Client: The target is Centromere protein V from Thoracicalcarea: MRLRIVLRLDAEGKRKHKGGCDCGQVRYEVIAPTQVTAIECSCESCSKRQARYFPVPADQFRLVQGHGHLSTFGAGTARHSFCSTCGVQSFFIPAGGDNDVVGVMPHCLDPGTMKKVKTERRDASKSPPPSRAR

The starting antibody Fv, numbered sequentially along each chain, is: VH: QVQLKQSGPGLVQPSQSLSITCTVSGFSLSKNRIHWVRQSPGKGLEWLGVIRSSGYTKYNTPFTSRLSINKDNSKSQVFFKMNSLQSNDTAIYYCARTVFPLFMEEMYWGQGTLVTVSA VL: DILLTQSPVILSVSPGERVSFSCRASQSDGYWLHWYQQRTNGSPRLLIKYVKKRSSGIPSRFSGSGSGTDFTLSINSVESEDIADYYCQQHDNALFTFGAGTKLELK

Backbone model:
């Protein structure tokens, strides 16, 4: 007889993940699968941040705390946010997703809920629209 | 100023189709989502579906077979179509831009479109 | 299928009293729950988001609480302008469900 561990997932195979910055002042929740494909963009801006993220529809991201502890930077279509204390960018608004998509850094998620992160490397012209996130 | 304006009220015969156009201003459909909600005396508020900025749609389960939401970003218009209307589909239908992202303003609703399905 | 059960159907209170609205979800992993206010002839207004966070411009007399399947909206001192219908709404990966509502009226 073989026992199977059954994860608690919603009807679309998603669950709640938690994450945030290094110092704990920025905290959030994300509804996402336990296996995601992260984007690593080769453009100069993304390279300087070592940005590796997966897109999440905005109604599946909730900032739990730290609204007053974010420093922001944005030009054009991307809007970056950083913890004002520890400097970590644990999420941002990627290009083309201003009010409907959040880019989540998988390395900033708490351990235990995300099971697999595949990395897909792309140049800036091939970055998928963030709104194609599940 | 953010606004959502809906096409006018309608009288619909049973089994016919309903079409409503929601024209938005003050924001871009390429960067925002639009929800559709109806309100009837017997059921209160009922969520019907959403069209995301990408054009990806989700519909409430009872409506998946008869509801279609489309948009034209360049015209700032969202098109709501529901087929096979019955008398219990009589309701006020709303389009709405709802706010969940951390940088967004409050949600905004259209004025509503009263739809009456004759018996 | 998520069902939201609101109780009671009608709340009648005197001005200045504390009032609580109940919302029970049929499923326990409820991601996020919100509260809406709708005055007569008005569109719904987002009141409380994510269980307990007041939307912009909402008076501090409104508060939300709860977890799991049981959620509560409270007004700690009811004012006449609070006469409205109140709805809870839950979303789960872009699937949204509204409760049937609770009517608040003053004695």
């Amino acid at each position: 007889m073989r026992l199977r561990i059954v994860l608690r997932l919603d009807a679309e195979g998603k669950r709640k993940h938690k994450g945030g910055c290094d110092c704990g002042q920025v905290r959030y929740e994300v509804i996402a699968p336990t296996q995601v494909t992260a984007i690593e963009c080769s453009c100069e801006s993304c390279s300087k941040r070592q940005a590796r993220y997966f897109p999440v529809p905005a109604d599946q991201f909730r900032l739990v705390q730290g609204h007053g502890h974010l420093s922001t930077f944005g030009a054009g279509t991307a809007r970056h946010s950083f913890c004002s204390t520890c400097g970590v960018q644990s999420f941002f608004i990627p290009a083309g997703g201003d009010n409907d998509v959040v880019g989540v850094m998988p390395h900033c998620l708490d351990p235990g809920t995300m099971k697999k992160v595949k990395t897909e490397r792309r140049d800036a012209s091939k970055s998928p629209p963030p709104s194609r996130a599940r | 100023q953010v606004q959502l304006k809906q096409s006018g009220p309608g009288l619909v015969q049973p089994s016919q189709s309903l079409s409503i156009t929601c024209t938005v201003s003050g924001f871009s459909l390429s960067k925002n989502r639009i929800h559709w909600v109806r309100q009837s005396p017997g059921k209160g508020l009922e969520w019907l579906g959403v069209i995301r900025s990408s054009g990806y749609t989700k519909y409430n389960t009872p409506f998946t077979s008869r509801l279609s939401i489309n948009k034209d970003n360049s015209k700032s218009q969202v098109f709501f179509k529901m087929n096979s209307l019955q008398s219990n589909d009589t309701a006020i239908y709303y389009c709405a831009r709802t706010v969940f992202p951390l940088f967004m303003e409050e949600m905004y609703w259209g004025q509503g479109t009263l739809v009456t399905v004759s018996a | 299928d998520i069902l939201l059960t609101q109780s009671p159907v009608i709340l009648s209170v005197s001005p200045g009293e504390r009032v609580s609205f109940s919302c029970r979800a049929s499923q326990s992993d409820g991601y996020w729950l919100h509260w809406y206010q709708q005055r007569t002839n008005g569109s719904p207004r987002l009141l409380i988001k994510y269980v307990k966070k007041r939307s912009s411009g909402i008076p501090s007399r409104f508060s939300g609480s709860g977890s799991g399947t049981d959620f509560t909206l409270s007004i700690n001192s009811v004012e006449s302008e609070d006469i409205a219908d109140y709805y809870c709404q839950q979303h789960d990966n872009a699937l949204f469900t509204f409760g049937a509502g609770t009517k608040l009226e003053l004695k």

Consultant: All structures here are modeled, so every effect on binding is a prediction rather than a measurement.

Client: What does H:F103Y/L:G30F/L:Y31G do, with H: and L: marking the heavy and light chains and target residues unprefixed?

Consultant: H:F103 rests against R79, L:Y31 grazes K16, and L:G30 has no steady partner. The design is predicted to destabilize the complex, so the start remains the incumbent. No reliable pose emerges to explain why.

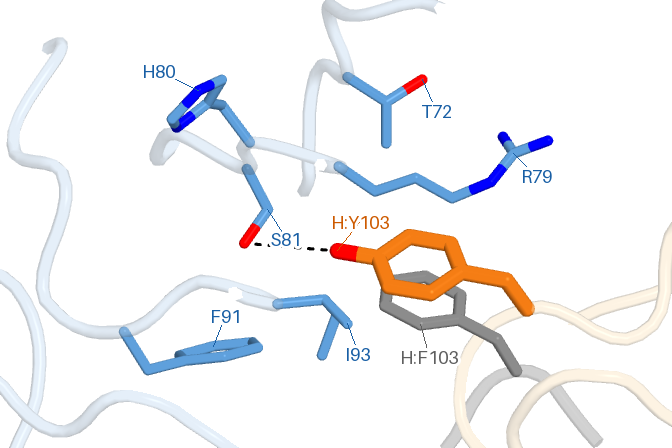
H:F103Y near R79 and F91, with the old side chain gray, the new orange and target residues blue. Here and below, any dashes link polar atoms that lie close in one sampled model; a bond that most other predictions lack is treated as absent in the text.

Client: What about L:W32N/L:A94Y?

Consultant: L:W32 in CDR-L1 lies against F61 and R62, while L:A94 brushes D59. The prediction is that this probably destabilizes the complex. Its pose is uncertain, but asparagine may be too small to replace tryptophan's broad face.

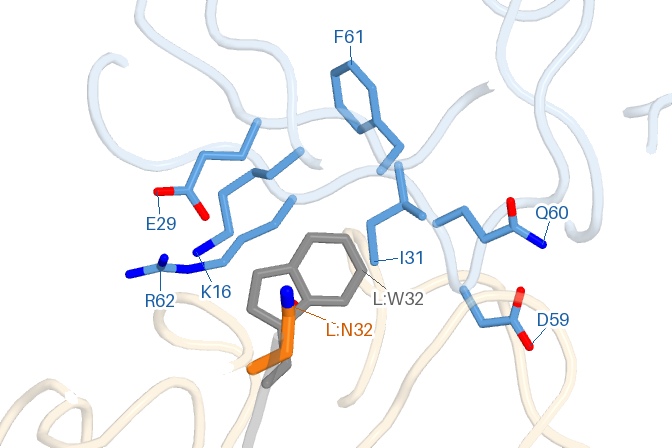
L:W32N overlaid on the incumbent's pose, near F61 and R62.

Client: And H:R33Q/L:Y50W/L:F96A?

Consultant: H:R33 in CDR-H1 forms salt bridges with D59 and D100; the others lack steady contacts. Destabilization is predicted. The new contacts are unresolved, though neutral glutamine plausibly suits this acidic patch less well.

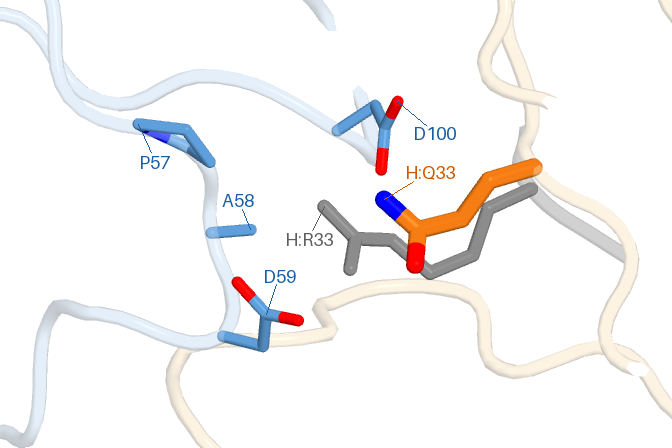
H:R33Q overlaid on the incumbent's pose, near D59 and D100.

Client: How does L:D29V/L:A94Y fare?

Consultant: L:D29 has no consistent partner, and L:A94 only skims D59. The pair is predicted to destabilize the complex. No dependable pose results, and those sparse contacts don't explain the loss.

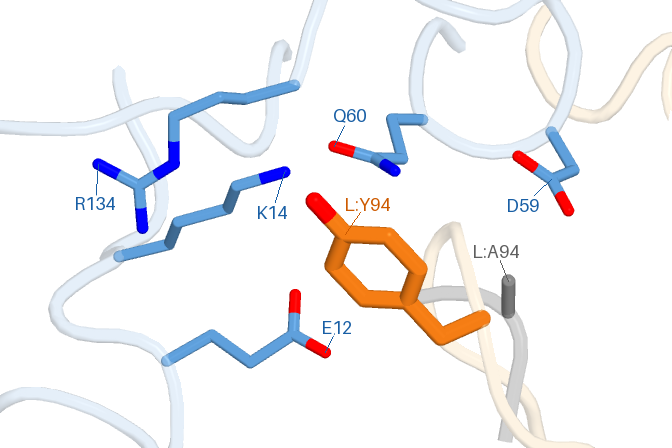
L:A94Y overlaid on the incumbent's pose, near D59 and Q60.

Client: What happens with L:Y31N/L:N93K?

Consultant: L:Y31 lightly touches K16, as L:N93 does D10 and Q60. This is predicted to destabilize the complex. Placement is unclear, although lysine might be unwelcome near positively charged K16.

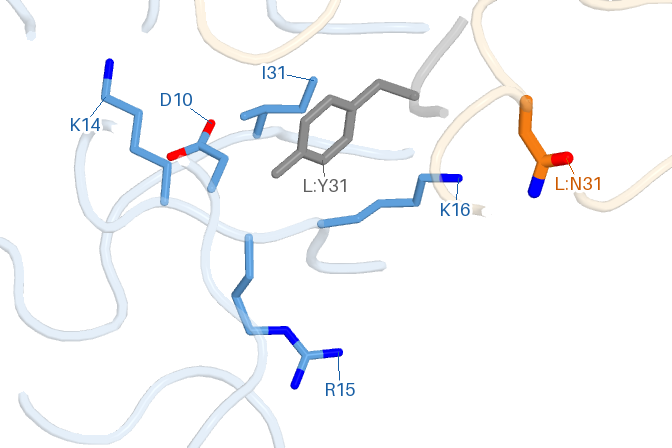
L:Y31N overlaid on the incumbent's pose, near K16.

Client: And L:H91I/L:N93F/L:A94Y?

Consultant: All sit in CDR-L3. L:H91 hydrogen-bonds to D59's backbone, L:N93 grazes D10 and Q60, and L:A94 grazes D59. The design is predicted to stabilize the complex greatly and becomes the incumbent.

In a shifted pose, L:F93 nestles among K16, E29, I31, Q60, F61 and R62. L:Y94 lies against D59, their backbones hydrogen-bonded, while L:I91 just reaches R62. H:R33 loses its D59 salt bridge, but it and H:T98 gain hydrogen bonds to N99, and H:R52 meets Q60. Burying phenylalanine plausibly helps, though no mutation is isolated. L:A94Y also appears in losing designs, so context may matter.

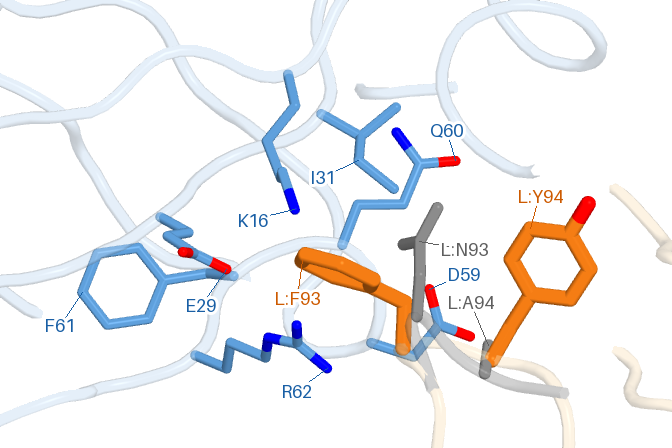
L:N93F/L:A94Y near I31, D59 and F61, with the old binder overlaid on the new pose.

Client: From there, what does H:N32D/H:S53N/H:Y56G do?

Consultant: H:N32 hydrogen-bonds to N99 and H:S53 to D100, while H:Y56 leans on R134. Strong destabilization is predicted. With no trustworthy pose, I can only suggest that added charge and bulk disturb the fit around D100, while glycine sacrifices packing.

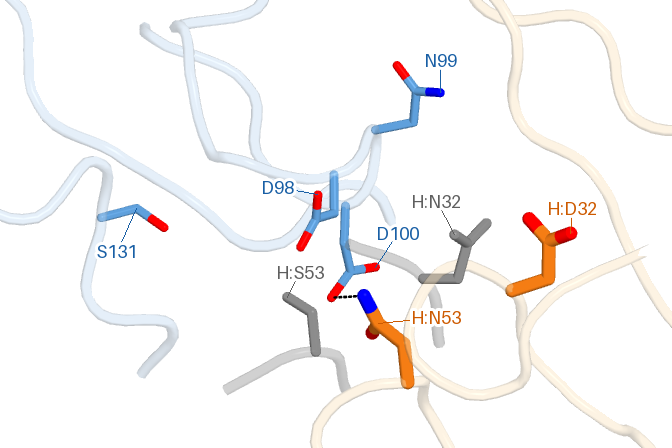
H:N32D/H:S53N near D98, N99 and D100.

Client: What about H:S53D/H:F103I/L:D92L?

Consultant: H:S53 bonds to D100, and H:F103 contacts L70, F91 and I93. L:D92 touches I5 and pairs with R62. These mutations are predicted to destabilize the complex severely. The geometry is unresolved, but aspartate could repel D100, and leucine cannot keep a salt bridge.

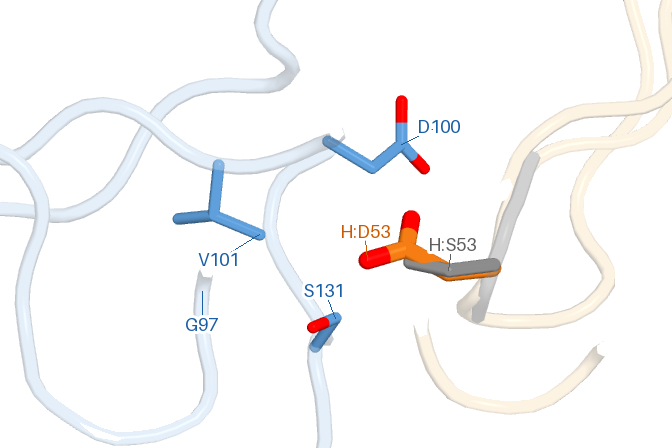
H:S53D overlaid on the incumbent's pose, near D100.

Client: And H:R52I/H:K58N/H:F103M?

Consultant: In CDR-H2, H:R52 forms a salt bridge with D59 and hydrogen-bonds to Q60 and R134's backbone, while H:K58 pairs with E12. H:F103 meets L70, F91 and I93. A large destabilization is predicted. No clear pose emerges; removing both positive partners of target acids is a likely cause.

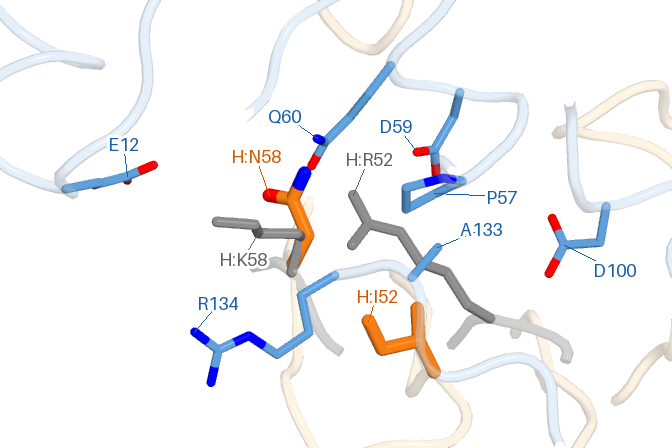
H:R52I/H:K58N overlaid on the incumbent's pose, near E12 and D59.

Client: How about H:M104R/L:D29V?

Consultant: H:M104 touches H67, and L:D29 now forms salt bridges with R2 and R62. The pair is predicted to destabilize the complex sharply. New contacts are uncertain. Lost charge pairing may contribute, though the earlier L:D29V design loses with no such bridges to break.

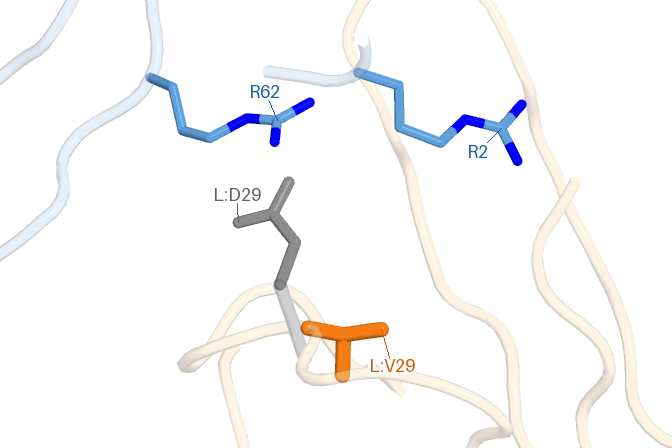
L:D29V near R2 and R62.

Client: What follows from L:D29V/L:W32D/L:S55Q?

Consultant: L:D29 pairs with those arginines, L:W32 covers R62 and V64, and L:S55 has no regular contact. The design is predicted to destabilize the complex greatly. Its pose is undetermined, but it presumably gives up both charge pairing and aromatic packing.

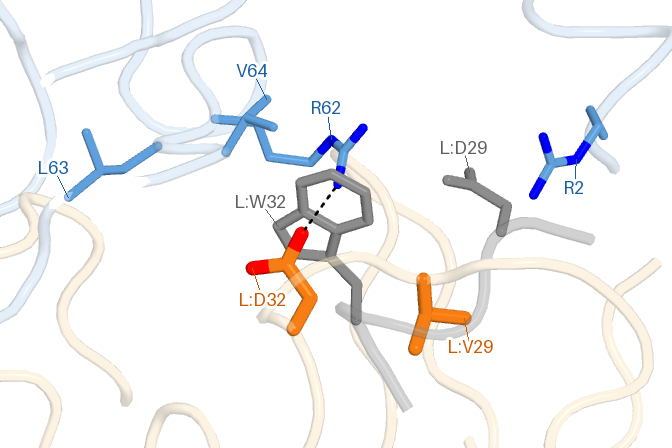
L:D29V/L:W32D near R2, R62 and V64.

Client: And H:F100L/L:Q27W/L:F93Q?

Consultant: H:F100 in CDR-H3 contacts F61 and V102, its backbone bonding to N99. L:Q27 touches R2, and L:F93 fills the site around I31. Predictions show strong destabilization. There is no reliable pose, though losing both rings beside F61 could weaken hydrophobic packing.

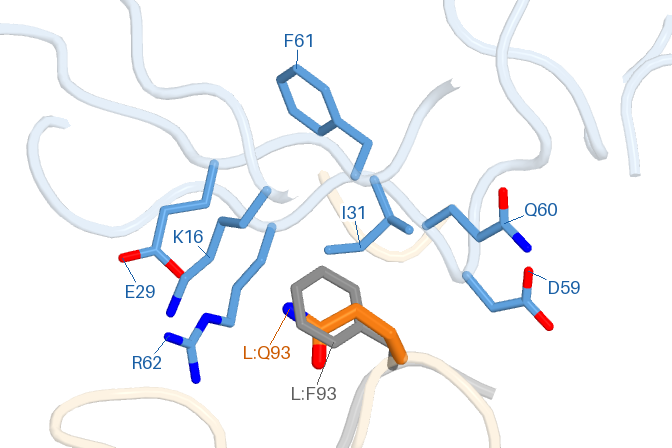
L:F93Q near I31, F61 and R62.

Client: What does H:K31S/H:T98S do?

Consultant: H:K31 lies against D98, and both residues hydrogen-bond to N99 through their backbones. This is predicted to stabilize the complex and becomes the incumbent. H:S31 keeps lysine's contacts, while H:S98 has no steady partner. Elsewhere, H:Y56 gains packing against E12, and L:F93 against D59. Lysine's long side chain seems dispensable, but the contacts don't establish which mutation helps.

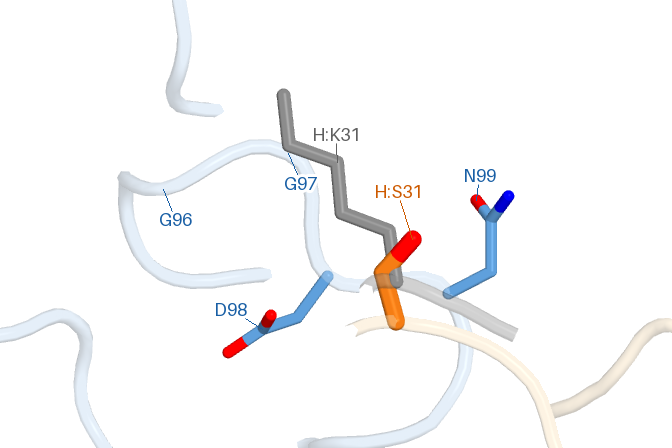
H:K31S near D98 and N99.

Client: What about H:S30T/H:F100V/L:Y31E?

Consultant: H:S30 has no lasting contact, H:F100 now covers A58, D59 and F61, and L:Y31 hydrogen-bonds to H67. The design is predicted to destabilize the complex greatly. The pose shifts: H:T30 stays free and L:E31 retains H67, but H:V100 engages N99 instead. H:R52 gains a bond to Q60, while H:Y56 loses E12. Valine may be too small to replace the ring.

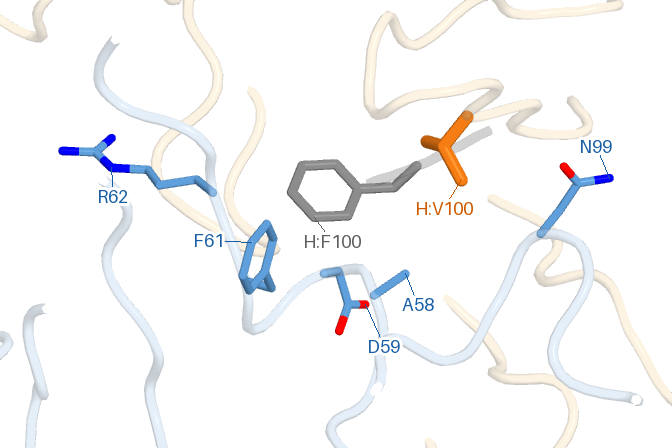
H:F100V near A58, F61 and N99.

Client: And L:W32N/L:L95T?

Consultant: L:W32 rests on R62 and V64; L:L95 has no steady partner. Destabilization is predicted. L:N32 merely grazes R62, and L:T95 grazes R2. Although L:D92 gains a salt bridge with R2, H:Y56 loses E12 and H:K58 approaches like-charged R8. Every design replacing this tryptophan fares worse or probably worse, suggesting its broad surface matters.

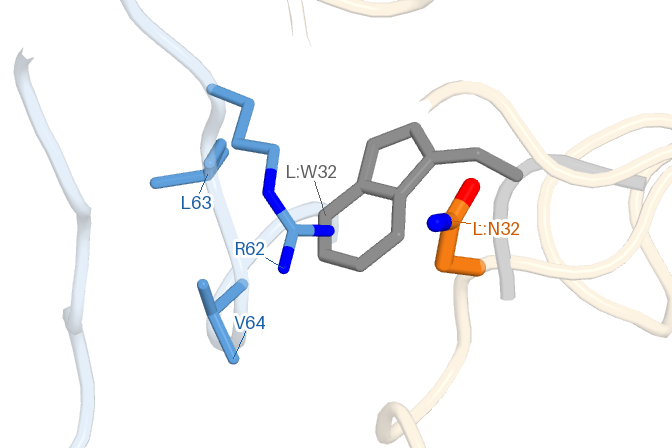
L:W32N near R62 and V64.

Client: How does H:S31P/H:N32D/L:F93Y fare?

Consultant: H:S31 and H:N32 hold N99, while L:F93 occupies the site around I31. This is predicted to destabilize the complex severely. Without a dependable pose, the cause stays open: proline could distort the backbone, aspartate could repel nearby acids, or tyrosine's hydroxyl might not fit.

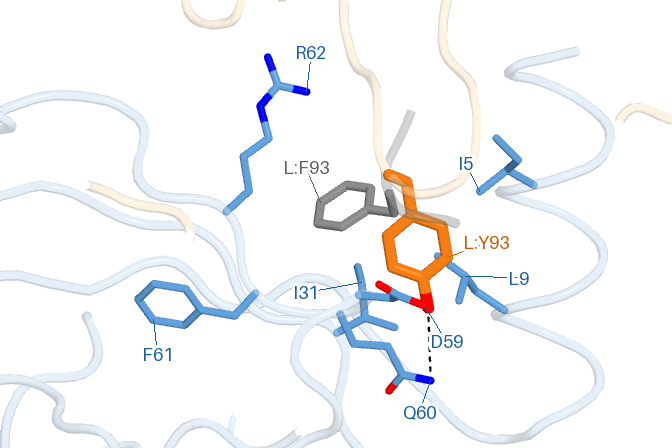
L:F93Y near I31, Q60 and F61.

Client: And H:R52K/H:L102V/L:L95T?

Consultant: H:R52 pairs with D59 and contacts P57, Q60 and R134, close to like-charged K14. H:L102 touches F91, and L:L95 lacks steady contacts. A large destabilization is predicted. The new arrangement is unclear, but lysine may not reproduce arginine's hydrogen bonding, and valine may fall short of F91.

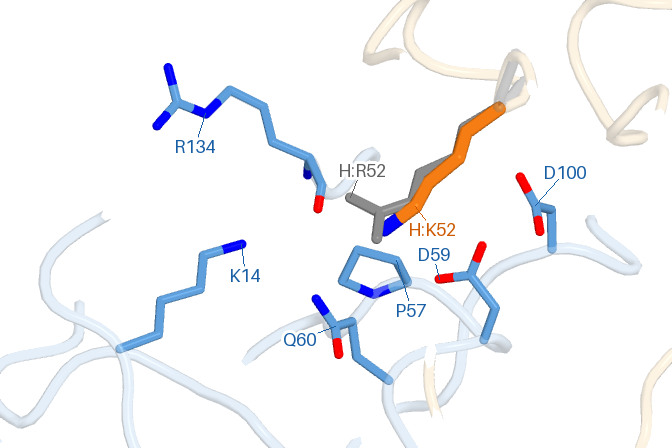
H:R52K overlaid on the incumbent's pose, near D59 and R134.

Client: Which design is best overall?

Consultant: The incumbent carrying H:K31S/H:T98S/L:H91I/L:N93F/L:A94Y is predicted to stabilize the complex greatly relative to the start, with moderate confidence in its modeled interface. Its sequence is: VH: QVQLKQSGPGLVQPSQSLSITCTVSGFSLSSNRIHWVRQSPGKGLEWLGVIRSSGYTKYNTPFTSRLSINKDNSKSQVFFKMNSLQSNDTAIYYCARSVFPLFMEEMYWGQGTLVTVSA VL: DILLTQSPVILSVSPGERVSFSCRASQSDGYWLHWYQQRTNGSPRLLIKYVKKRSSGIPSRFSGSGSGTDFTLSINSVESEDIADYYCQQIDFYLFTFGAGTKLELK

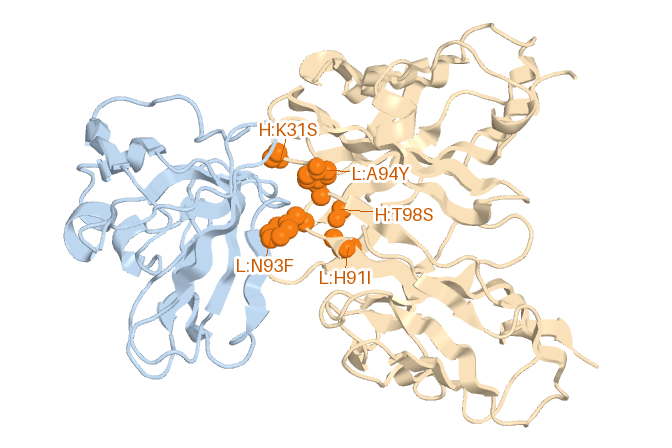
The whole final complex, with the target pale blue, the binder pale orange and side chains differing from the start as orange spheres.

Client: What does this target want from a binder?

Consultant: The predictions favor aromatic packing around F61 and R62: phenylalanine at L:93 and H:100, and tryptophan at L:32, supported by H:L102 against F91. Around that, they favor complementary charges, with H:R33 facing D100, H:R52 facing D59, H:K58 facing E12, and L:D29 and L:D92 facing R62. Small serines at H:31 and H:53 suit the loop from D98 to D100, while L:Y94 bonds to D59's backbone and H:Y56 to E12.

Because the mutations come in groups, each preference is an inference. Still, the predictions argue against shrinking those aromatics, removing the paired charges, adding acids beside that acidic loop, or assuming that conservative swaps are harmless.